Q: What are the two sequences?

A: The target is an invasion associated locus B family protein from Gammaproteobacteria, possibly just one domain of it: LAMELTLVGDRIEGVLLLPFGLVLDQGVVLQIDELPQGQALRFRTCLPAGCVVPVSFDARQTAALRAGTALKAKVLPEGGQATVMTISLK

The starting binder is a nanobody, numbered sequentially along its chain rather than by an antibody scheme: QVQLVESGGGLVQAGGSLRLSCAASGSIFDAVSMGWYRQAPGKQRELVATILLGGRELYADSVKGRFTISRDNAKNTVYLQMNSLKPEDTAVYYCRHGYFDDSGFYPYWGQGTQVTVSS

Here is the predicted structure of the unmutated complex.
Amino acid sequence: LAMELTLVGDRIEGVLLLPFGLVLDQGVVLQIDELPQGQALRFRTCLPAGCVVPVSFDARQTAALRAGTALKAKVLPEGGQATVMTISLK
Amino acid sequence: QVQLVESGGGLVQAGGSLRLSCAASGSIFDAVSMGWYRQAPGKQRELVATILLGGRELYADSVKGRFTISRDNAKNTVYLQMNSLKPEDTAVYYCRHGYFDDSGFYPYWGQGTQVTVSS
């Protein structure tokens, strides 16, 4: 589980790396602390290190991420139940 | 290991154009970000333009509409077309490509190419 994030102005754009074995057509829902959940994000492709999801954060979300708060990713493992992964910032 | 070599820098008059190239020693197919940063004297290194996995192109506000990033995967090369150049664009331009590996995210940097825009 990893990510590469780029600050552009007051927004962040980037990519998130998730482990294999997830139900891809259910996507990924992100949440920063207690801010409202975003819409489900689509997986773009899987690389040797994992499956990649492009991410985009607006100014409010970017401020929360820069404050060092928790980022959570809700995913569905194949054959399992919905799971929340906590993403270490940086 | 990936080695990046920039080329195409030089001296140009304001309003002119330059095209920078960044040749990679290995395939850029697996890169998750491919792009350019610059550093002017006395300033911090800043993003110029990058291509993210999925094709989204990011540009610094100061270059939007004037610079265009592109790639040629067959040649393992990323380009920066710089039009309508201004003296404020004077800087060393660095190529940067990012990859995911077993340890997380790892960026590779070129050595830089000087771009000088005279008024």

All structures and outcomes here are computed predictions, and real binding may differ.

Q: Where does the nanobody sit?

A: Mostly on strands, where the target's hydrophobic V8, V15, L17 and V52 mix with charged E4, E13 and R44. In the binder's CDR1, V32 touches target V15. In CDR2, L52 lies against E13 and G14, L53 against R44, T45 and V52, and L58 against T6, V8 and E13, while R56 forms a salt bridge with E13. In CDR3, F100 covers A2, M3, V15, L17 and V52, R96 pairs with E4, and F105 rests against that same glutamate.

Q: What does G to Q at position 54, in CDR2, do?

A: Predicted affinity is much lower. The glycine only grazes target R44, and with glutamine the model finds no reliable binding arrangement. The loop may need glycine's flexibility or small size here.

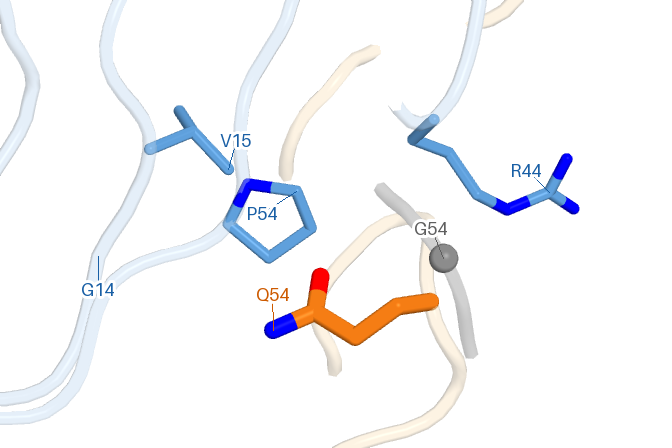
G to Q at binder position 54 near target G14, V15, R44 and P54, with the old side chain gray, the new one orange and target residues blue. Each close-up shows one of several predicted models, with close polar atoms joined by dashes; a bond that most other predictions lack is treated as absent in the text.

Q: How about S to Y at position 33, G to L at 54 and R to K at 96?

A: The modelled interaction gets far weaker. Originally S33 brushes target E4, G54 brushes R44 and R96 bridges to E4; now the complex is too uncertain to read. Enlarging two small residues may crowd the interface, but no single mutation can be blamed.

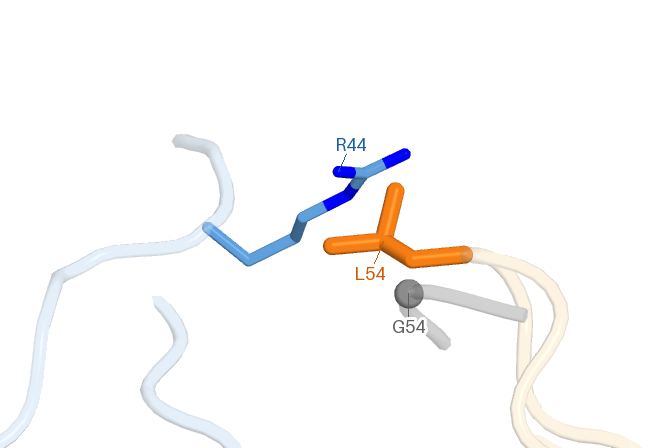
G to L at position 54 beside target R44, overlaid on the earlier design's pose.

Q: And L to V at position 58, in CDR2?

A: Predicted affinity hardly changes, so the starting design stays. The shorter valine loses target T6 but keeps V8 and E13, suggesting that the T6 contact is dispensable.

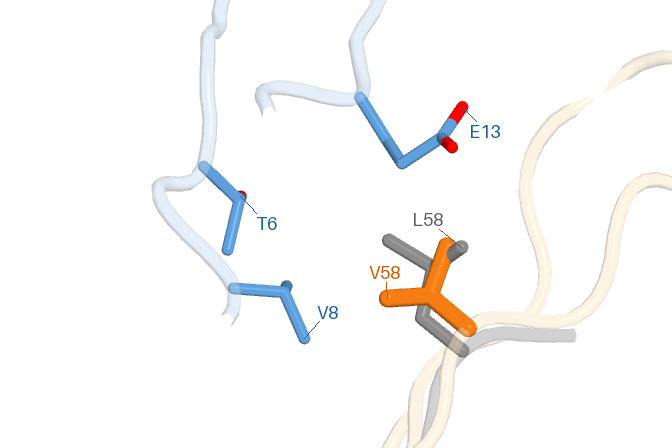
L to V at position 58 with target T6, V8 and E13.

Q: What about S to E at position 33, L to Y at 52 and G to R at 54?

A: This design has much lower predicted affinity. With no dependable placement, it is unclear what replaces L52's contacts with target E13 and G14. Like charges might contribute, since the new glutamate would be near target E4 and the new arginine near R44.

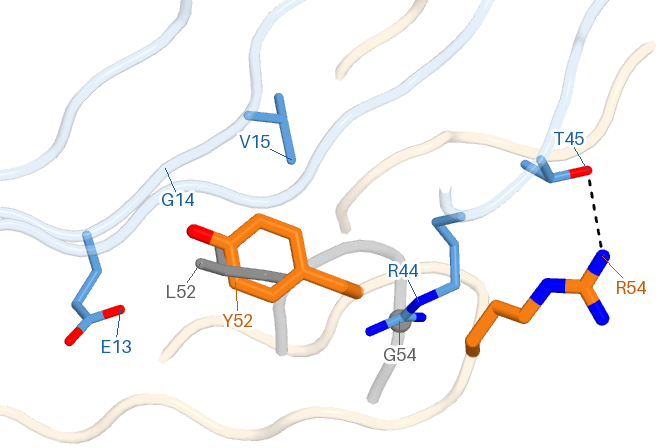
G to R at position 54 and L to Y at 52, with target E13, G14, V15, R44 and T45.

Q: Suppose G goes to V at position 55, F to I at 100 and F to N at 105?

A: The modelled interaction is weaker, and the binder's position becomes uncertain. G55 has no stable contact to lose, but F100 covers the hydrophobic patch around target V15 and L17, and F105 lies against E4. Removing both rings may cost packing, though the effects cannot be separated.

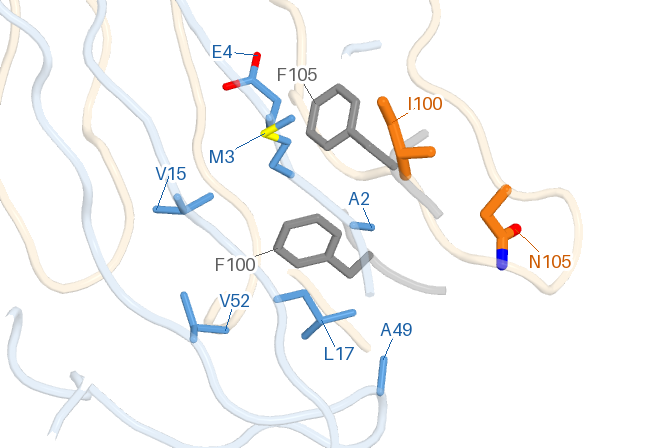
F to I at position 100 and F to N at 105, overlaid on the earlier pose, with target A2, M3, E4, V15, L17, A49 and V52.

Q: What happens with S to R at position 33 alone, in CDR1?

A: Predicted affinity is far lower. Serine sits at the edge of target E4, so arginine might seem a natural partner, yet no convincing complex emerges. There is probably too little room for it.

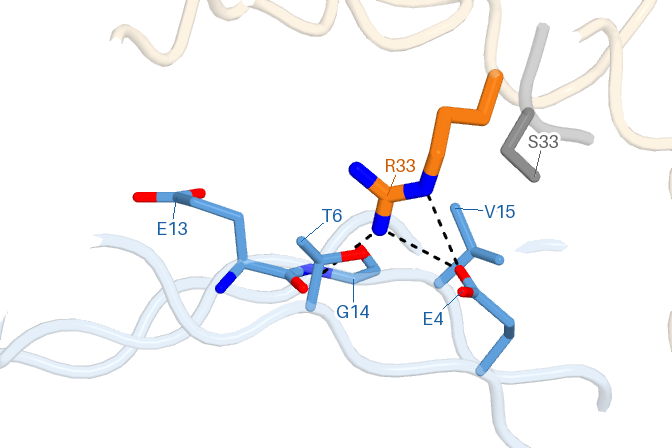
S to R at position 33 with target E4, T6, E13, G14 and V15.

Q: And F to L at position 105 alone, in CDR3?

A: The modelled interaction gets weaker. Phenylalanine rests against target E4, whereas the leucine design has no well-defined placement. Hydrophobicity alone seems insufficient, and the flat ring may matter.

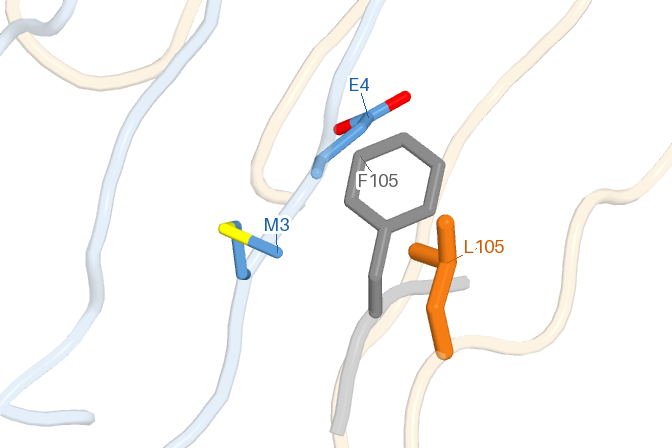
F to L at position 105 with target M3 and E4.

Q: What does G to Y at position 55, in CDR2, do?

A: Predicted affinity is much higher, making this the best design so far. Where glycine makes no lasting contact, tyrosine lies against target R44, and aromatic rings pair well with arginine's flat, charged end. Elsewhere, binder S33 gains a hydrogen bond to E4, and L52 and L53 reach V15. Binder V32 loses V15, and R56 loses its packing against E13 while keeping the salt bridge.

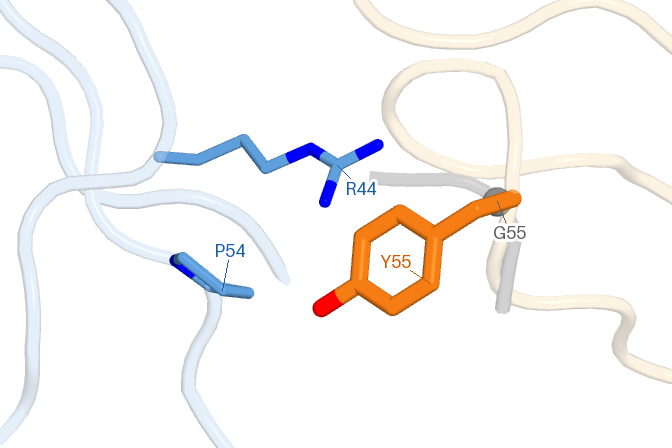
G to Y at position 55 with target R44 and P54.

Q: With Y55 in place, what about D to G at position 30, in CDR1?

A: The modelled interaction is about as strong, and the mutation is not kept. Aspartate touches target P48, while glycine only skims target L47. The binder's own L47 picks up T6, and L53 loses V52. The aspartate appears unessential.

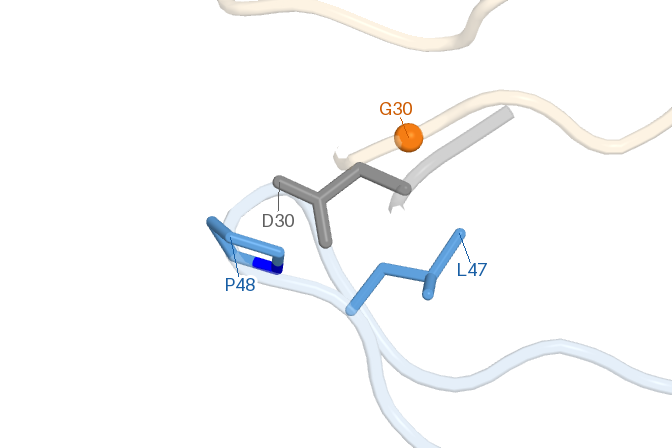
D to G at position 30 with target L47 and P48.

Q: How about F to L at position 100, D to S at 101 and D to M at 102, all in CDR3?

A: Predicted affinity is higher, and all three carry forward in the best design so far. L100 keeps target A2, M3, V15 and L17 but loses V52. S101 lightly touches A2 and L17 as well as A49, which the aspartate already brushed. M102 reaches L17, L18 and P19, where D102 had no stable contact, and binder V32 regains V15. Shedding two charges beside a hydrophobic surface and extending over it plausibly helps, but no mutation can take sole credit.

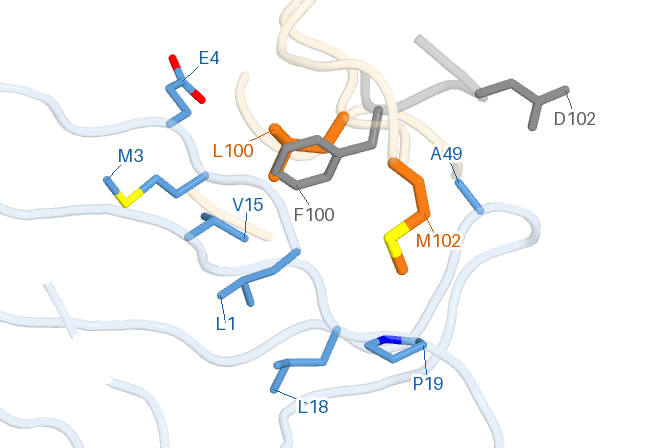
F to L at position 100 and D to M at 102, with target L1, M3, E4, V15, L18, P19 and A49.

Q: What if L then goes to D at position 100?

A: The modelled interaction becomes far weaker. Leucine covers target A2, M3, V15 and L17, and with aspartate the binder finds no clear resting place. Burying a charge against those nonpolar residues is probably costly.

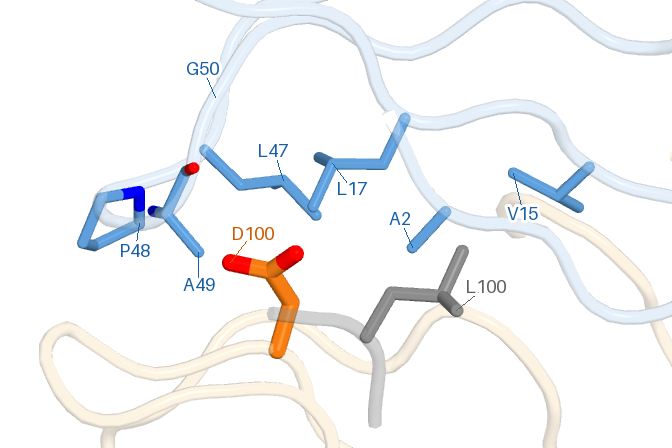
L to D at position 100, overlaid on the earlier pose, with target A2, V15, L17, L47, P48, A49 and G50.

Q: And R to K at position 96 by itself, in CDR3?

A: Predicted affinity is essentially unchanged, and arginine stays. Lysine makes the same salt bridge to target E4, so either positive residue seems to serve. That points toward positions 33 and 54 in the earlier design containing this mutation, though the surrounding sequence differs.

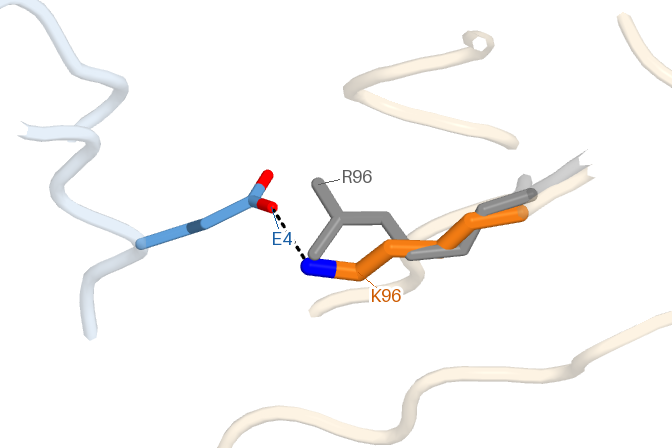
R to K at position 96 with target E4.

Q: What about Y to V at position 55?

A: Much lower predicted affinity results. Valine still touches target R44, so contact alone is evidently insufficient; the ring's broad face may be what counts. Elsewhere, binder F29 replaces D30 against P48, binder L47 gains T6 and V8, and L58 loses T6.

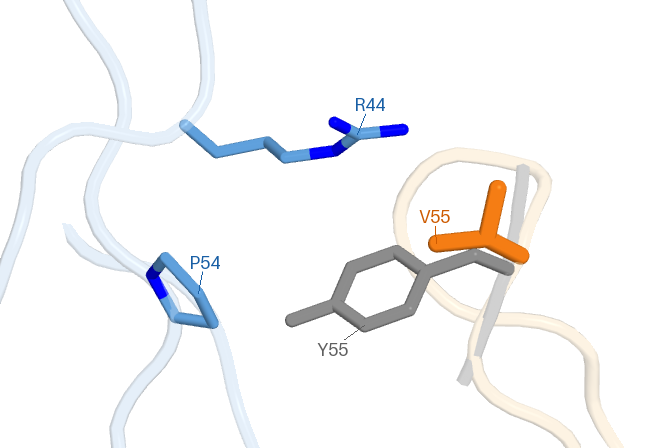
Y to V at position 55 with target R44 and P54.

Q: How do L to N at position 58, M to V at 102 and G to M at 104 fare?

A: Together they make the modelled interaction much weaker. N58 keeps target V8 and E13 but loses T6. V102 gives up L17, L18 and P19, and M104 makes no lasting contact where glycine grazed A2. Binder D30, V32 and L100 also lose contacts, while L47 and R56 gain some. Since valine at 58 also lost T6 with little effect, the CDR3 mutations or asparagine's polarity are likelier causes.

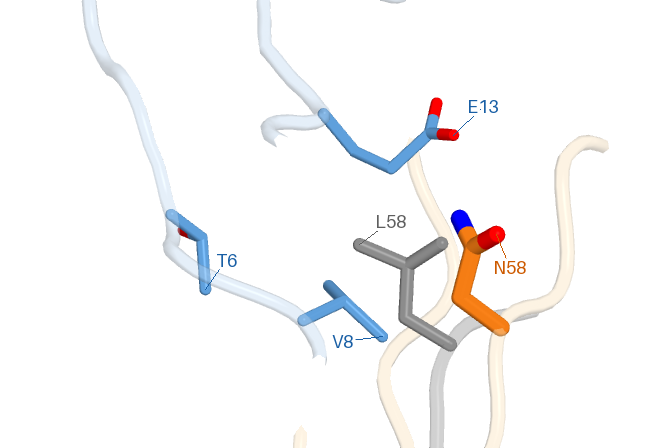
L to N at position 58 with target T6, V8 and E13.

Q: And Y to D at position 55, L to R at 100 and F to N at 105?

A: Predicted affinity is far lower, and no trustworthy complex forms. The original residues lie against target R44, the V15 and L17 patch, and E4, respectively. All three become charged or polar, and even a possible pairing of D55 with R44 does not appear to compensate.

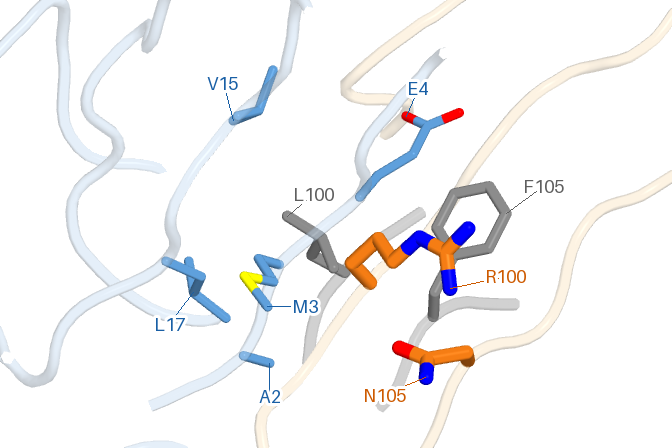
L to R at position 100 and F to N at 105, overlaid on the earlier pose, with target A2, M3, E4, V15 and L17.

Q: What does Y back to G at position 55 do?

A: The modelled interaction gets much weaker. This position's contact with target R44 disappears, binder L53 loses V15 and P54, and binder R56 loses its hydrogen bond to target S56. The tyrosine seems to steady its CDR2 neighbours too.

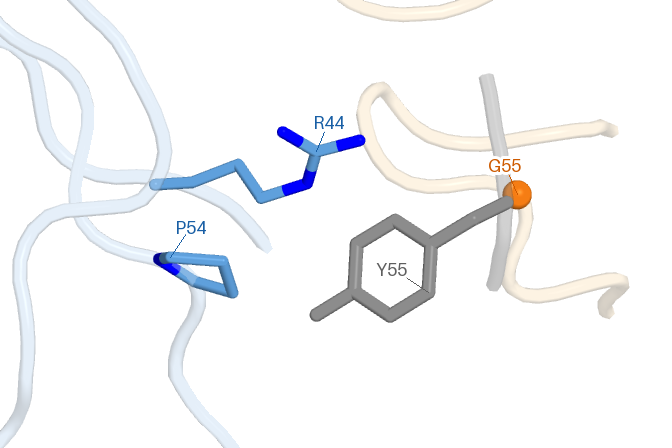
Y to G at position 55 with target R44 and P54.

Q: What about S to L at position 33, R to Y at 56 and F to L at 105?

A: Predicted affinity is much lower, with the binder's placement unresolved. Leucine cannot reproduce S33's hydrogen bond to target E4, tyrosine cannot form R56's salt bridge to E13, and F105's ring leaves E4. Any of these could contribute.

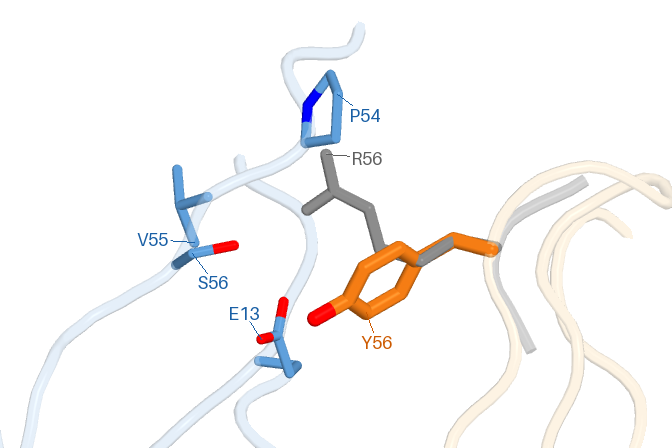
R to Y at position 56, overlaid on the earlier pose, with target E13, P54, V55 and S56.

Q: And V to T at position 32, in CDR1?

A: The modelled interaction holds about level, so valine stays. Threonine trades packing against target V15 for a hydrogen bond to E4, and binder L100 also reaches E4. The gains and loss seem to balance.

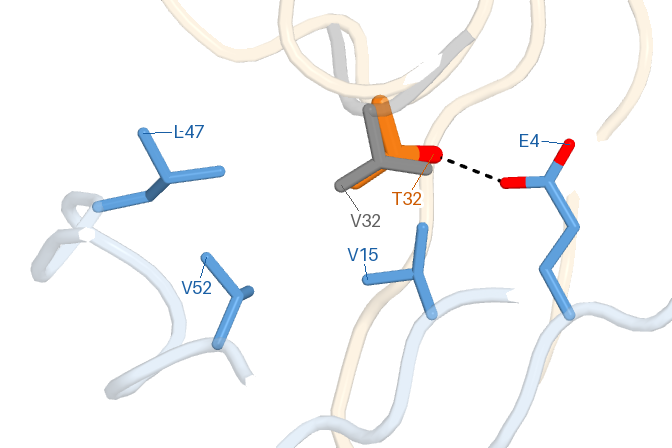
V to T at position 32 with target E4, V15, L47 and V52.

Q: Which design is best overall?

A: The one with G to Y at position 55, F to L at 100, D to S at 101 and D to M at 102. Its predicted affinity is much higher than the starting design's, with moderate confidence in the interface. Its sequence is: QVQLVESGGGLVQAGGSLRLSCAASGSIFDAVSMGWYRQAPGKQRELVATILLGYRELYADSVKGRFTISRDNAKNTVYLQMNSLKPEDTAVYYCRHGYLSMSGFYPYWGQGTQVTVSS

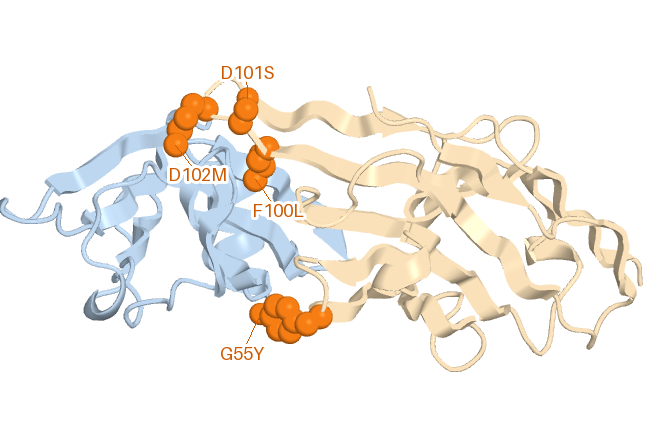
The whole final complex, with the target pale blue, the binder pale orange and side chains that differ from the start as orange spheres.

Q: What does this target want from a binder?

A: Most clearly, the predictions favor tyrosine at binder position 55, against target R44. They also favor a hydrophobic residue at 100 over V15 and L17, and phenylalanine at 105 against E4. Methionine at 102, reaching L17, L18 and P19, looks useful, though it never appears as a lone mutation. Target E4 pairs with arginine or lysine at 96 and with a small serine at 33. In the best model, R56 bridges to E13 and leucines at 52 and 53 cover V15, although their separate contributions are untested.

Positions 30, 32 and 58 tolerate glycine, threonine and valine, respectively. The predictions argue against bulky replacements for S33 or G54, a charge at 100, and giving up the ring at 55 or 105.